# Side-chain swaps in an antibody against an SRPBCC family protein

The target is an SRPBCC family protein from Solirubrobacterales.

Target sequence: MPKVRVRRTLAAPPAAVWAMVGDPHRLARWWPRAARVEDVSGRGFTLVLTSSRGREVRADQRMLAVERGRRCAWALQTEGTPFANVFASSETEVRLGPAADGATDVELELRQKMRGGARLGGPLVRRAGRRELRSALDALEEALAGA

Starting antibody Fv, with heavy (HC) and light (LC) chains each numbered sequentially: VH: QVQLQESGPGLVAPSQSLSITCTVSGFSLTDYRINWVRQPPGKGLEWLGMIRNPDFILYNSALKSRLSISKDNSKSQVFLKMNSLHTDDTARYYCARQLRIALDYWGQGTTVTVSS VL: DIVLTQSPASLSASVGETVTITCRASGNIYEYLAWYQQKQGKSPQLLVYYADDLADGVPSRFSGSGSGTQYSLKINSLQPDDFGSYYCQHKSVYITFGGGTKLEIK

Co-folded model of the target and the binder:
């Protein structure tokens, strides 16, 4: 299963980082192209994304794991949606650990199985995925500085 | 049209303090981190610190007891103060805008000479 | 604290040659590395960030590479304007610069 992983140490305590990343309501503050989050429950949430042309796209997510202060993960619902044309599966995971001087190590992982023509761009897809996850970490770092 | 410009004292005596002002234009200080970097004559670059907000400032650990960074968003200015100067604090002092992990725009620098 | 060691400290090369400058980190820096060019008497200018992404307006004859602890800046077909000093830089919580590499005309 192809996966992309990025890691960064943030100058914020683990509790502050978890307050941001462990709460789906706050994804719009740091997740790329996220306009808002709707329908939050223990089972999942809807991520409303803005496309490059400004259209909103609803992406329903199912919670896979929540380990308070340490880890959360979710999966895109593809069955019965247009996303099934692009993805066989798409999962996102956030992991936290303590770092020196009260800082926090943050790891983002994206695990995707692509369908159809999208499979032909493997190295480019991985590079694009790293850029997206690095962009998420850039925004997270700034959101924590402003909080 | 992004610009940063440093203004400093030029010559300062040992044991005194220096103050340098970084004036920016073409962007808002509320949106970017500003870093201070110095370069002694003929030597490399040394990071001094960064300000994002009054509540979020980082300093080079070796120098932090002598450094103070502040800003005034309404004047588009960032300030560096360094106390208890030594002659080896002689350097060109830069302010630079941070974009992501890097410093994408730098001022021209201002030379501070610490000498009797 | 991460230490960046650049090599060589200086080198001489002719216009048209290809050179490679290296930056070794004392620990894994996860490709959070930038490269800067500083011409004599001028401010540093950003060339590369995220180890291999060119900054806007930088000629494609510059390229960065590396992962883990080993990183490189390659300059193909040197131009007269490329001579000067080059610095690598890492960001974690803090920013750290390498010691520099001076590239001189032969």
């Amino acid at each position: 299963m192809p996966k992309v992983r990025v890691r960064r140490t943030l100058a914020a305590p683990p509790a502050a980082v978890w307050a941001m990343v462990g709460d789906p309501h706050r994804l719009a503050r740091w997740w790329p192209r996220a306009a808002r989050v709707e329908d939050v429950s223990g089972r999942g949430f809807t991520l409303v994304l803005t496309s490059s042309r400004g259209r909103e796209v609803r992406a329903d997510q199912r919670m896979l794991a929540v380990e308070r202060g340490r880890r959360c993960a979710w999966a895109l619902q593809t069955e019965g949606t247009p996303f099934a044309n692009v993805f066989a599966s798409s999962e996102t995971e956030v992991r936290l650990g303590p770092a020196a001087d009260g800082a926090t190590d943050v790891e983002l992982e994206l695990r995707q199985k692509m369908r159809g023509g999208a499979r032909l761009g493997g190295p480019l897809v991985r590079r694009a995925g790293r850029r997206e996850l690095r962009s998420a970490l850039d925004a997270l770092e700034e959101a924590l500085a402003g909080a | 049209q992004v610009q940063l410009q440093e203004s400093g004292p030029g010559l300062v005596a040992p044991s005194q303090s220096l103050s340098i002002t970084c004036t920016v234009s073409g962007f808002s200080l509320t949106d970017y981190r500003i870093n201070w970097v110095r370069q002694p004559p003929g030597k490399g670059l040394e990071w001094l610190g960064m300000i994002r907000n009054p509540d979020f400032i980082l300093y080079n650990s070796a120098l932090k007891s002598r450094l103070s960074i502040s800003k005034d968003n309404s004047k588009s200015q960032v300030f560096l103060k360094m106390n208890s100067l030594h002659t080896d604090d002689t350097a060109r002092y830069y302010c630079a805008r941070q974009l992501r992990i890097a410093l994408d725009y730098w001022g021209q620098g201002t030379t501070v000479t610490v000498s009797s | 604290d991460i230490v960046l060691t650049q090599s060589p400290a200086s080198l001489s090369a002719s216009v048209g040659e290809t050179v490679t400058i290296t930056c070794r980190a004392s620990g894994n820096i996860y490709e959070y590395l930038a490269w800067y060019q500083q011409k004599q008497g001028k401010s540093p200018q950003l060339l590369v960030y995220y180890a291999d992404d060119l900054a806007d307006g930088v000629p494609s004859r510059f390229s960065g590479s590396g992962s883990g602890t080993q990183y490189s800046l390659k300059i193909n077909s040197l131009q007269p304007d490329d001579f000067g000093s080059y610095y690598c830089q890492h960001k974690s919580v803090y920013i750290t610069f390498g010691g520099g590499t001076k590239l001189e005309i032969k």

Every structure and binding change here is a computational prediction, and none has been observed in an experiment.

## Candidate 1

HC Ile101 goes to Tyr and LC Asp53 to Trp. The predicted effect is strongly negative, so the starting design remains the running best.

In that design, LC Asp53 in CDR-L2 forms salt bridges with Arg127 and Arg131 on a helical stretch of the target, while HC Ile101 in CDR-H3 just grazes target Arg8. The variant has no reliable predicted pose. Losing an acid beside arginines could be costly, and either aromatic ring might crowd the interface, but the two swaps cannot be judged separately.

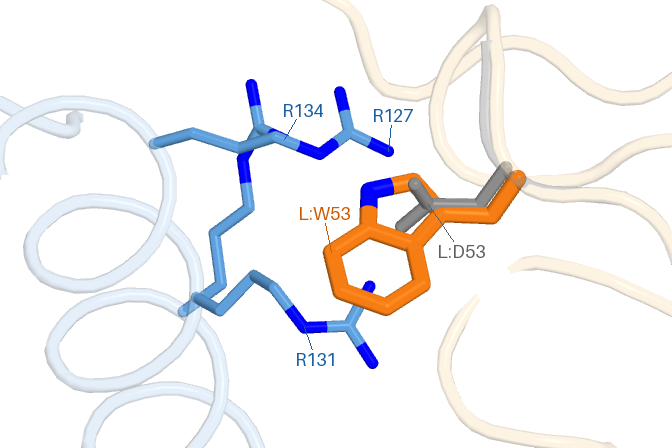
LC Asp53 to Trp, overlaid on the earlier pose near target Arg127, Arg131 and Arg134, with the old side chain gray, the new one orange and target residues blue. Throughout, dashed lines are the polar contacts of just the one model drawn; the text goes by what most predictions agree on, which may be fewer bonds.

## Candidate 2

This candidate swaps HC Leu99 to Arg, LC Asp53 to Glu and LC Val93 to Thr. It ranks far worse, and none of the three is kept.

Again the model cannot place the antibody with confidence. HC Leu99 had no stable contact to lose, and Glu preserves the charge at LC position 53. LC Val93, in CDR-L3, rested against target Thr9 and Ala11, where the similarly shaped Thr would replace a methyl with a polar hydroxyl. Without a pose, the cause stays open.

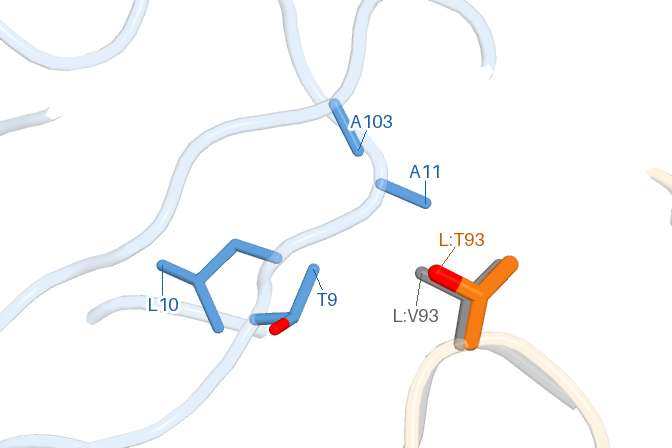
LC Val93 to Thr, overlaid on the earlier pose beside target Thr9, Leu10, Ala11 and Ala103.

## Candidate 3

Swapping HC Leu99 to Arg and LC Ala55 to Glu is predicted to be helpful. Both carry forward into a new running best.

The contacts do not explain the gain. Neither position, in CDR-H3 and CDR-L2 respectively, touches the target consistently before or after. Next door, HC Arg100 even loses its salt bridge with target Asp138, which suggests that this pairing is dispensable.

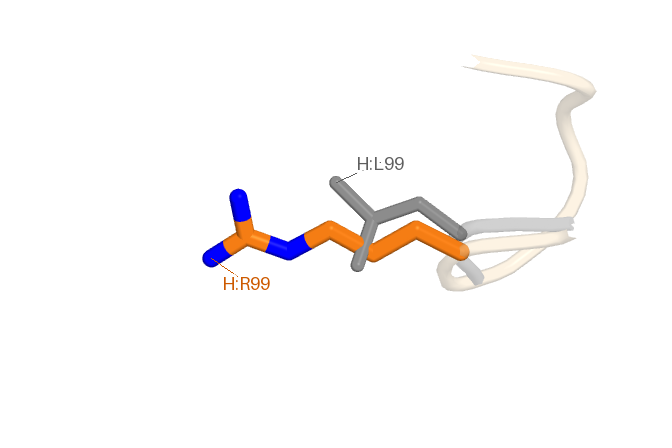
HC Leu99 to Arg, with no target residue near enough to draw.

## Candidate 4

HC Ile101 goes to Thr, LC Tyr32 to Asn and LC Asp52 to Glu. The trio ranks better and becomes part of the running best.

HC Thr101 now sits against target Arg8, which Ile only brushed. In CDR-L1, LC Asn32 keeps the hydrogen bond that Tyr made to the backbone of target Arg7, while giving up the ring's packing on Arg7 and Arg8. The longer acid at LC position 52 trades a salt bridge with target Arg127 for one with Arg130.

Small polar side chains may suit this target strand, and extra reach may suit the helix, though no single swap can claim the credit.

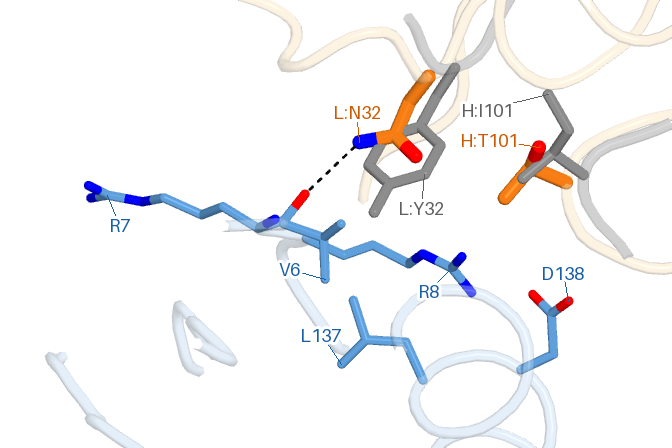
LC Tyr32 to Asn and HC Ile101 to Thr, with target Val6, Arg7, Arg8, Leu137 and Asp138.

## Candidate 5

Here HC Leu58 goes to Ser, HC Arg100 to Lys and LC Glu52 back to Asp. The combination is predicted to be harmful and is set aside.

The shorter LC Asp52 loses the salt bridge with target Arg130 and only skims Arg134. HC Ser58 gives up a marginal contact with target Ala11, while HC Lys100 packs on target Asp138 as Arg did. LC Tyr94 gains a hydrogen bond to target Asp101. The lost salt bridge is a plausible cause, consistent with length mattering in CDR-L2.

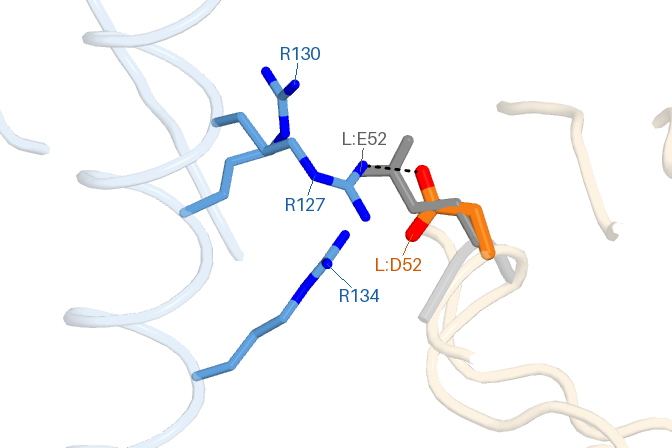
LC Glu52 to Asp, with target Arg127, Arg130 and Arg134.

## Candidate 6

The only swap is HC Arg52 to Asp, and its predicted effect is strongly negative. The running best keeps Arg.

This CDR-H2 arginine forms a salt bridge with Glu142, in an acidic part of the target's helical surface. With Asp in its place, no dependable pose emerges. The likely reason is that the swap both removes an attraction and brings like charges together.

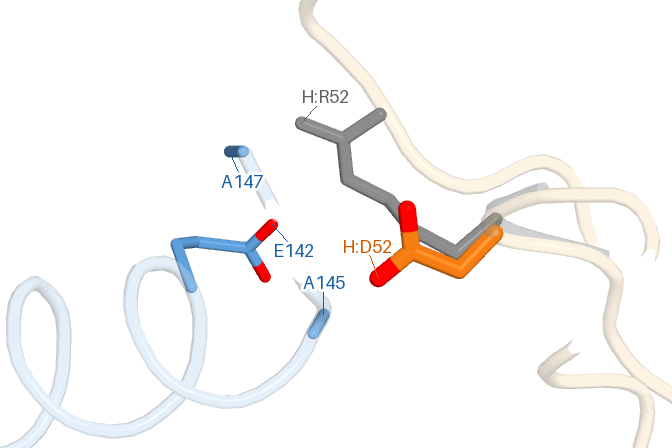
HC Arg52 to Asp, overlaid on the earlier pose near target Glu142, Ala145 and Ala147.

## Candidate 7

With HC Arg52 to Gln, HC Arg100 to Asn and LC Asp53 to Glu, the design ranks far worse. Candidate 4 stays the running best.

Neutral HC Gln52 lies against target Ala147 instead of pairing with Glu142. Its neighbors loosen too: HC Arg33 loses its salt bridge with target Glu142 and its packing on Glu141, and HC Asn53 loses its hydrogen bond to the backbone of target Ala145. HC Asn100 still packs on target Asp138.

LC Glu53, meanwhile, pairs with target Arg127 and Arg131, whereas Asp in the running best reaches only Arg131. Together with candidate 6, this points to the missing positive charge at HC position 52 as the likely problem.

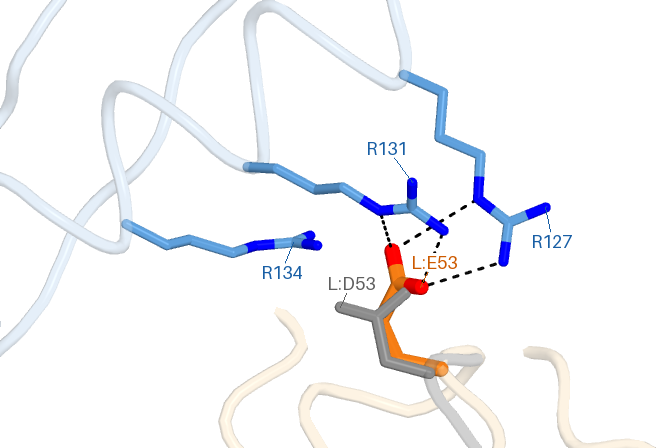
LC Asp53 to Glu, with target Arg127, Arg131 and Arg134.

## Candidate 8

LC Glu31 goes to Gln, LC Asn32 to Leu and LC Val93 to Ile. These swaps are predicted to be very harmful, and all are dropped.

LC Gln31 makes a hydrogen bond to target Arg134 where Glu made a salt bridge. LC Leu32 leans on target Arg8, but its side chain cannot hydrogen bond to the Arg7 backbone. LC Glu52 also lets go of target Arg130.

There are gains: LC Ile93 adds target Leu10 and Ala103 to the Thr9 and Ala11 that Val touched, and LC Tyr94 bonds to target Asp101. These apparently do not make up for the polar contacts lost.

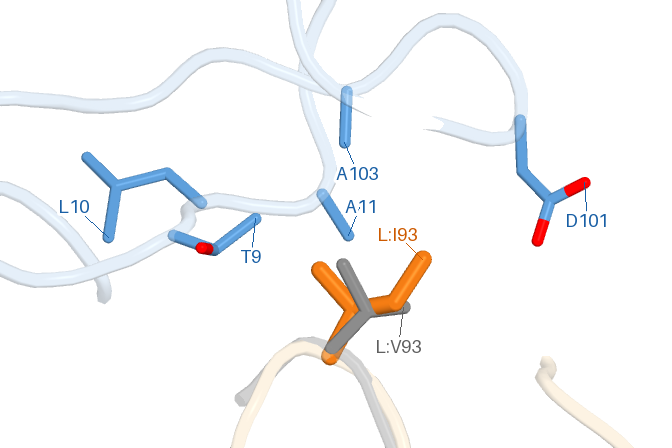
LC Val93 to Ile, with target Thr9, Leu10, Ala11, Asp101 and Ala103.

## Candidate 9

Swapping HC Phe56 to Trp and LC Asn32 to Asp has a negative predicted effect, leaving the running best unchanged.

HC Phe56, in CDR-H2, spans target Ala11 in a loop and Ala145 in a helix. The bulkier Trp keeps Ala145 but leaves Ala11 for Glu141, and HC Asn53 loses its bond to the target's Ala145 backbone. LC Asp32 exchanges the hydrogen bond to target Arg7 for a salt bridge with Arg8, while the LC Tyr30 backbone picks up a bond to target Arg134. Either displaced hydrogen bond could matter, and a new salt bridge is no guarantee of improvement.

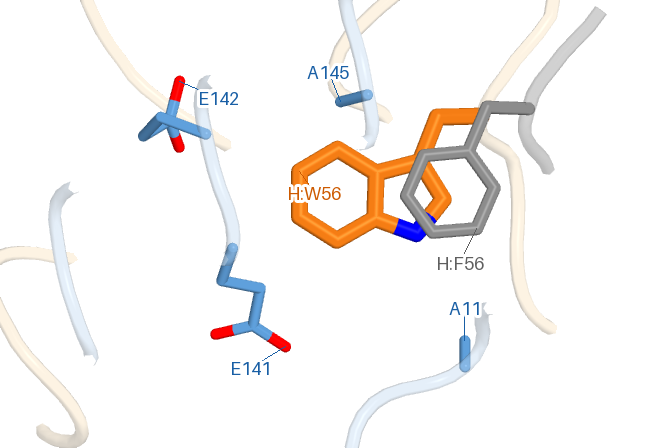
HC Phe56 to Trp, with target Ala11, Glu141, Glu142 and Ala145.

## Candidate 10

HC Phe56 goes to Leu and LC Lys91 to Ile. The pair ranks far worse and is discarded.

In CDR-L3, LC Lys91 paired with target Glu141, whereas Ile makes no lasting contact. HC Leu56 hardly reaches target Ala11 and leaves Ala145. HC Arg33 and HC Arg52 both lose their salt bridges with target Glu142, and HC Asn53 again loses its backbone partner.

HC Arg100 regains its salt bridge with target Asp138, HC Arg52 settles on target Ala145 and LC Tyr50 on target Arg8. Those additions seem a poor exchange for the charge pairing around the target's two glutamates.

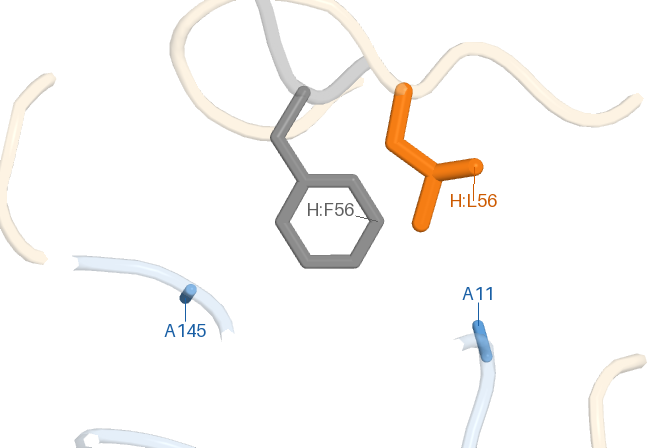
HC Phe56 to Leu, with target Ala11 and Ala145.

## Candidate 11

This candidate combines HC Phe56 to Leu, LC Val93 to Ser and LC Tyr94 to Leu. It is predicted to be harmful, so the running best stands.

This time HC Leu56 touches target Ala145 but misses Ala11. LC Ser93 keeps target Ala11 and replaces packing on Thr9 with a hydrogen bond between the two backbones. LC Leu94 loses Tyr's faint contact with target Asp101.

Neither Leu nor Trp at HC position 56 has spanned both target alanines. Phe may simply fit best, although it is never swapped alone.

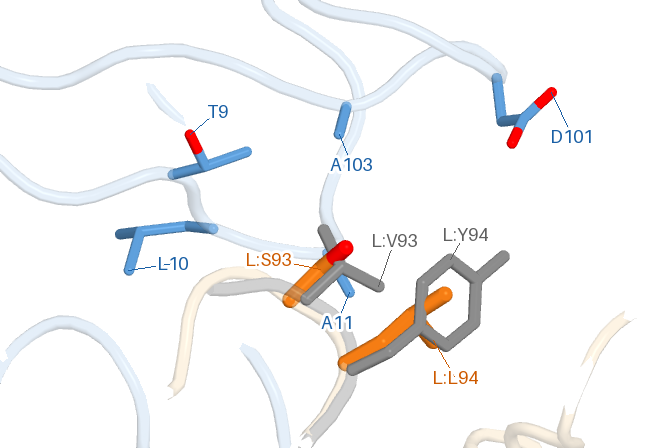
LC Val93 to Ser and LC Tyr94 to Leu, with target Thr9, Leu10, Ala11, Asp101 and Ala103.

## Candidate 12

LC Asp53 goes to Glu, with no other swap. The predicted effect is positive, making this the new running best.

Asp paired only with target Arg131. Glu, longer by a methylene, forms salt bridges with both Arg127 and Arg131 and also packs along Arg131. The same charge with more reach appears to suit these arginines. It also suggests that candidates 2 and 7 were pulled down by their other swaps, or by the combinations.

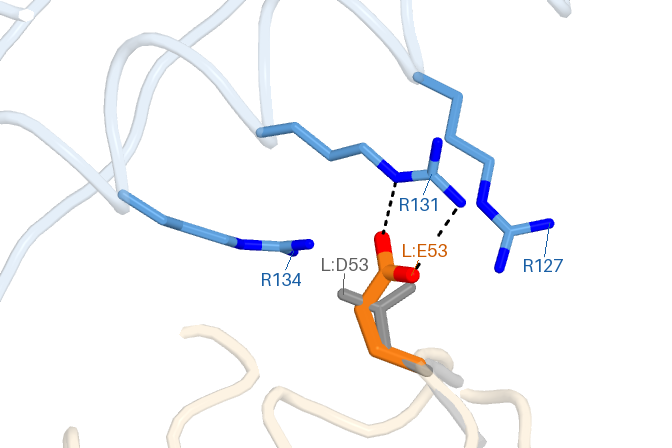
LC Asp53 to Glu, beside target Arg127, Arg131 and Arg134.

## Candidate 13

With HC Asp31 to Ile and LC Val93 to Thr, the design ranks worse. Neither swap carries forward.

The antibody shifts on the target. LC Thr93 leaves target Thr9 and Ala11 for Ala100, and HC Ile31 in CDR-H1 grazes target Ala145, where Asp had no regular contact. HC Arg52 now bonds to the backbones of target Ala11 and Leu144, and HC Phe56 gains target Ala12. However, HC Arg33 and HC Arg52 no longer pair with target Glu142, and HC Asn53 releases target Ala145.

LC Thr93 also appeared in candidate 2, so Val may help hold the pose, though this is not tested in isolation.

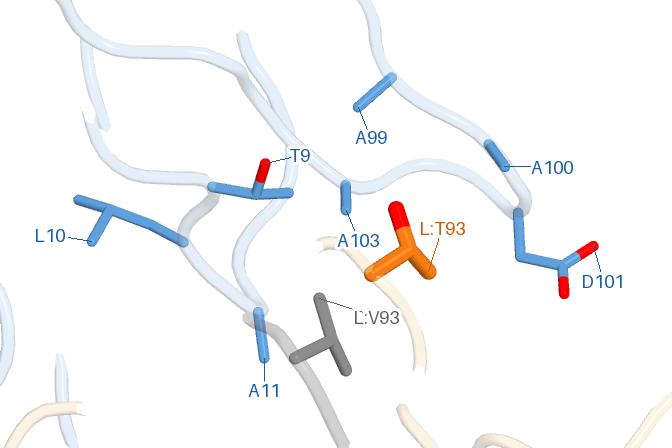
LC Val93 to Thr, with target Thr9, Leu10, Ala11, Ala99, Ala100, Asp101 and Ala103.

## Candidate 14

Swapping HC Asp55 to Arg and LC Tyr30 to His is predicted to be harmless, with about the same ranking. Candidate 12 remains the running best.

HC position 55 makes no consistent contact with either charge. LC His30 lies against target Arg7 as Tyr did, suggesting that either ring can serve. LC Val93 loses its packing on target Thr9 with little apparent net cost.

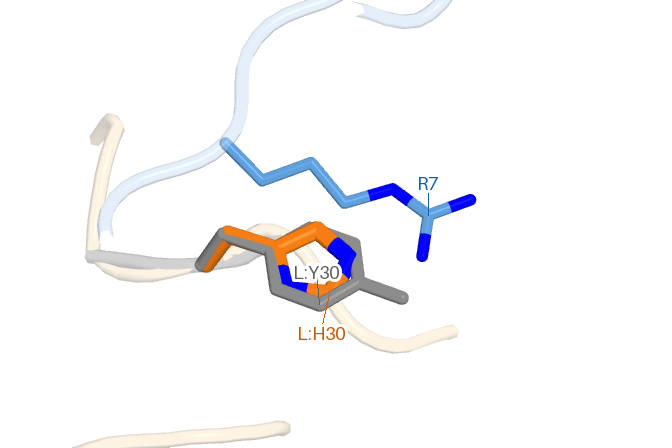
LC Tyr30 to His, beside target Arg7.

## What this target wants

The overall best is candidate 12, which ranks far better than the start and has a confidently predicted interface. It carries HC Arg99 and Thr101, plus LC Asn32, Glu52, Glu53 and Glu55.

Final sequence: VH: QVQLQESGPGLVAPSQSLSITCTVSGFSLTDYRINWVRQPPGKGLEWLGMIRNPDFILYNSALKSRLSISKDNSKSQVFLKMNSLHTDDTARYYCARQRRTALDYWGQGTTVTVSS VL: DIVLTQSPASLSASVGETVTITCRASGNIYENLAWYQQKQGKSPQLLVYYAEELEDGVPSRFSGSGSGTQYSLKINSLQPDDFGSYYCQHKSVYITFGGGTKLEIK

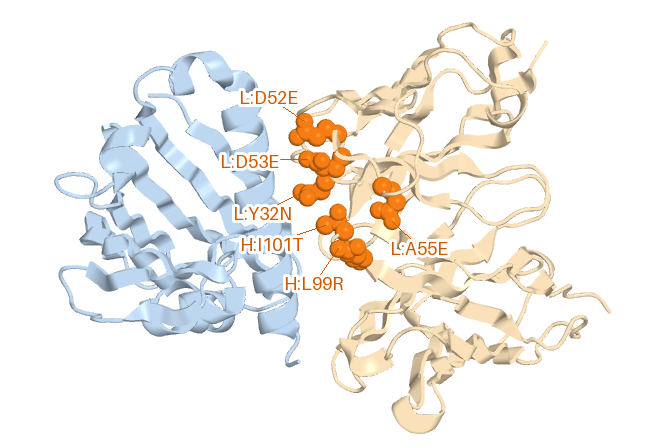
The final complex, with the target pale blue, the antibody pale orange and side chains that differ from the start as orange spheres.

The predictions favor matching both charged patches on the target's helical surface. The basic patch prefers long acids: in the final model, LC Glu52 pairs with target Arg127, Arg130 and Arg134, and LC Glu53 with Arg127 and Arg131. The acidic patch, target Glu141 and Glu142, prefers positive side chains at HC Arg33, HC Arg52 and LC Lys91. The evidence is most direct for LC Glu53 and HC Arg52, the positions swapped alone. Between the patches, LC Tyr50 packs on target Arg134 and hydrogen bonds to Arg8 and Asp138.

Elsewhere, the favored design uses Asn at LC position 32 and HC position 53 to bond to the backbones of target Arg7 and Ala145. It has a ring at LC position 30 against target Arg7, a small HC Thr101 against Arg8, a compact LC Val93 on Thr9 and Ala11, and HC Phe56 across Ala11 and Ala145.

The predictions argue against neutralizing or reversing the charges that face target Glu141 and Glu142, shortening the CDR-L2 acids, or trading those backbone hydrogen bonds for extra contacts elsewhere.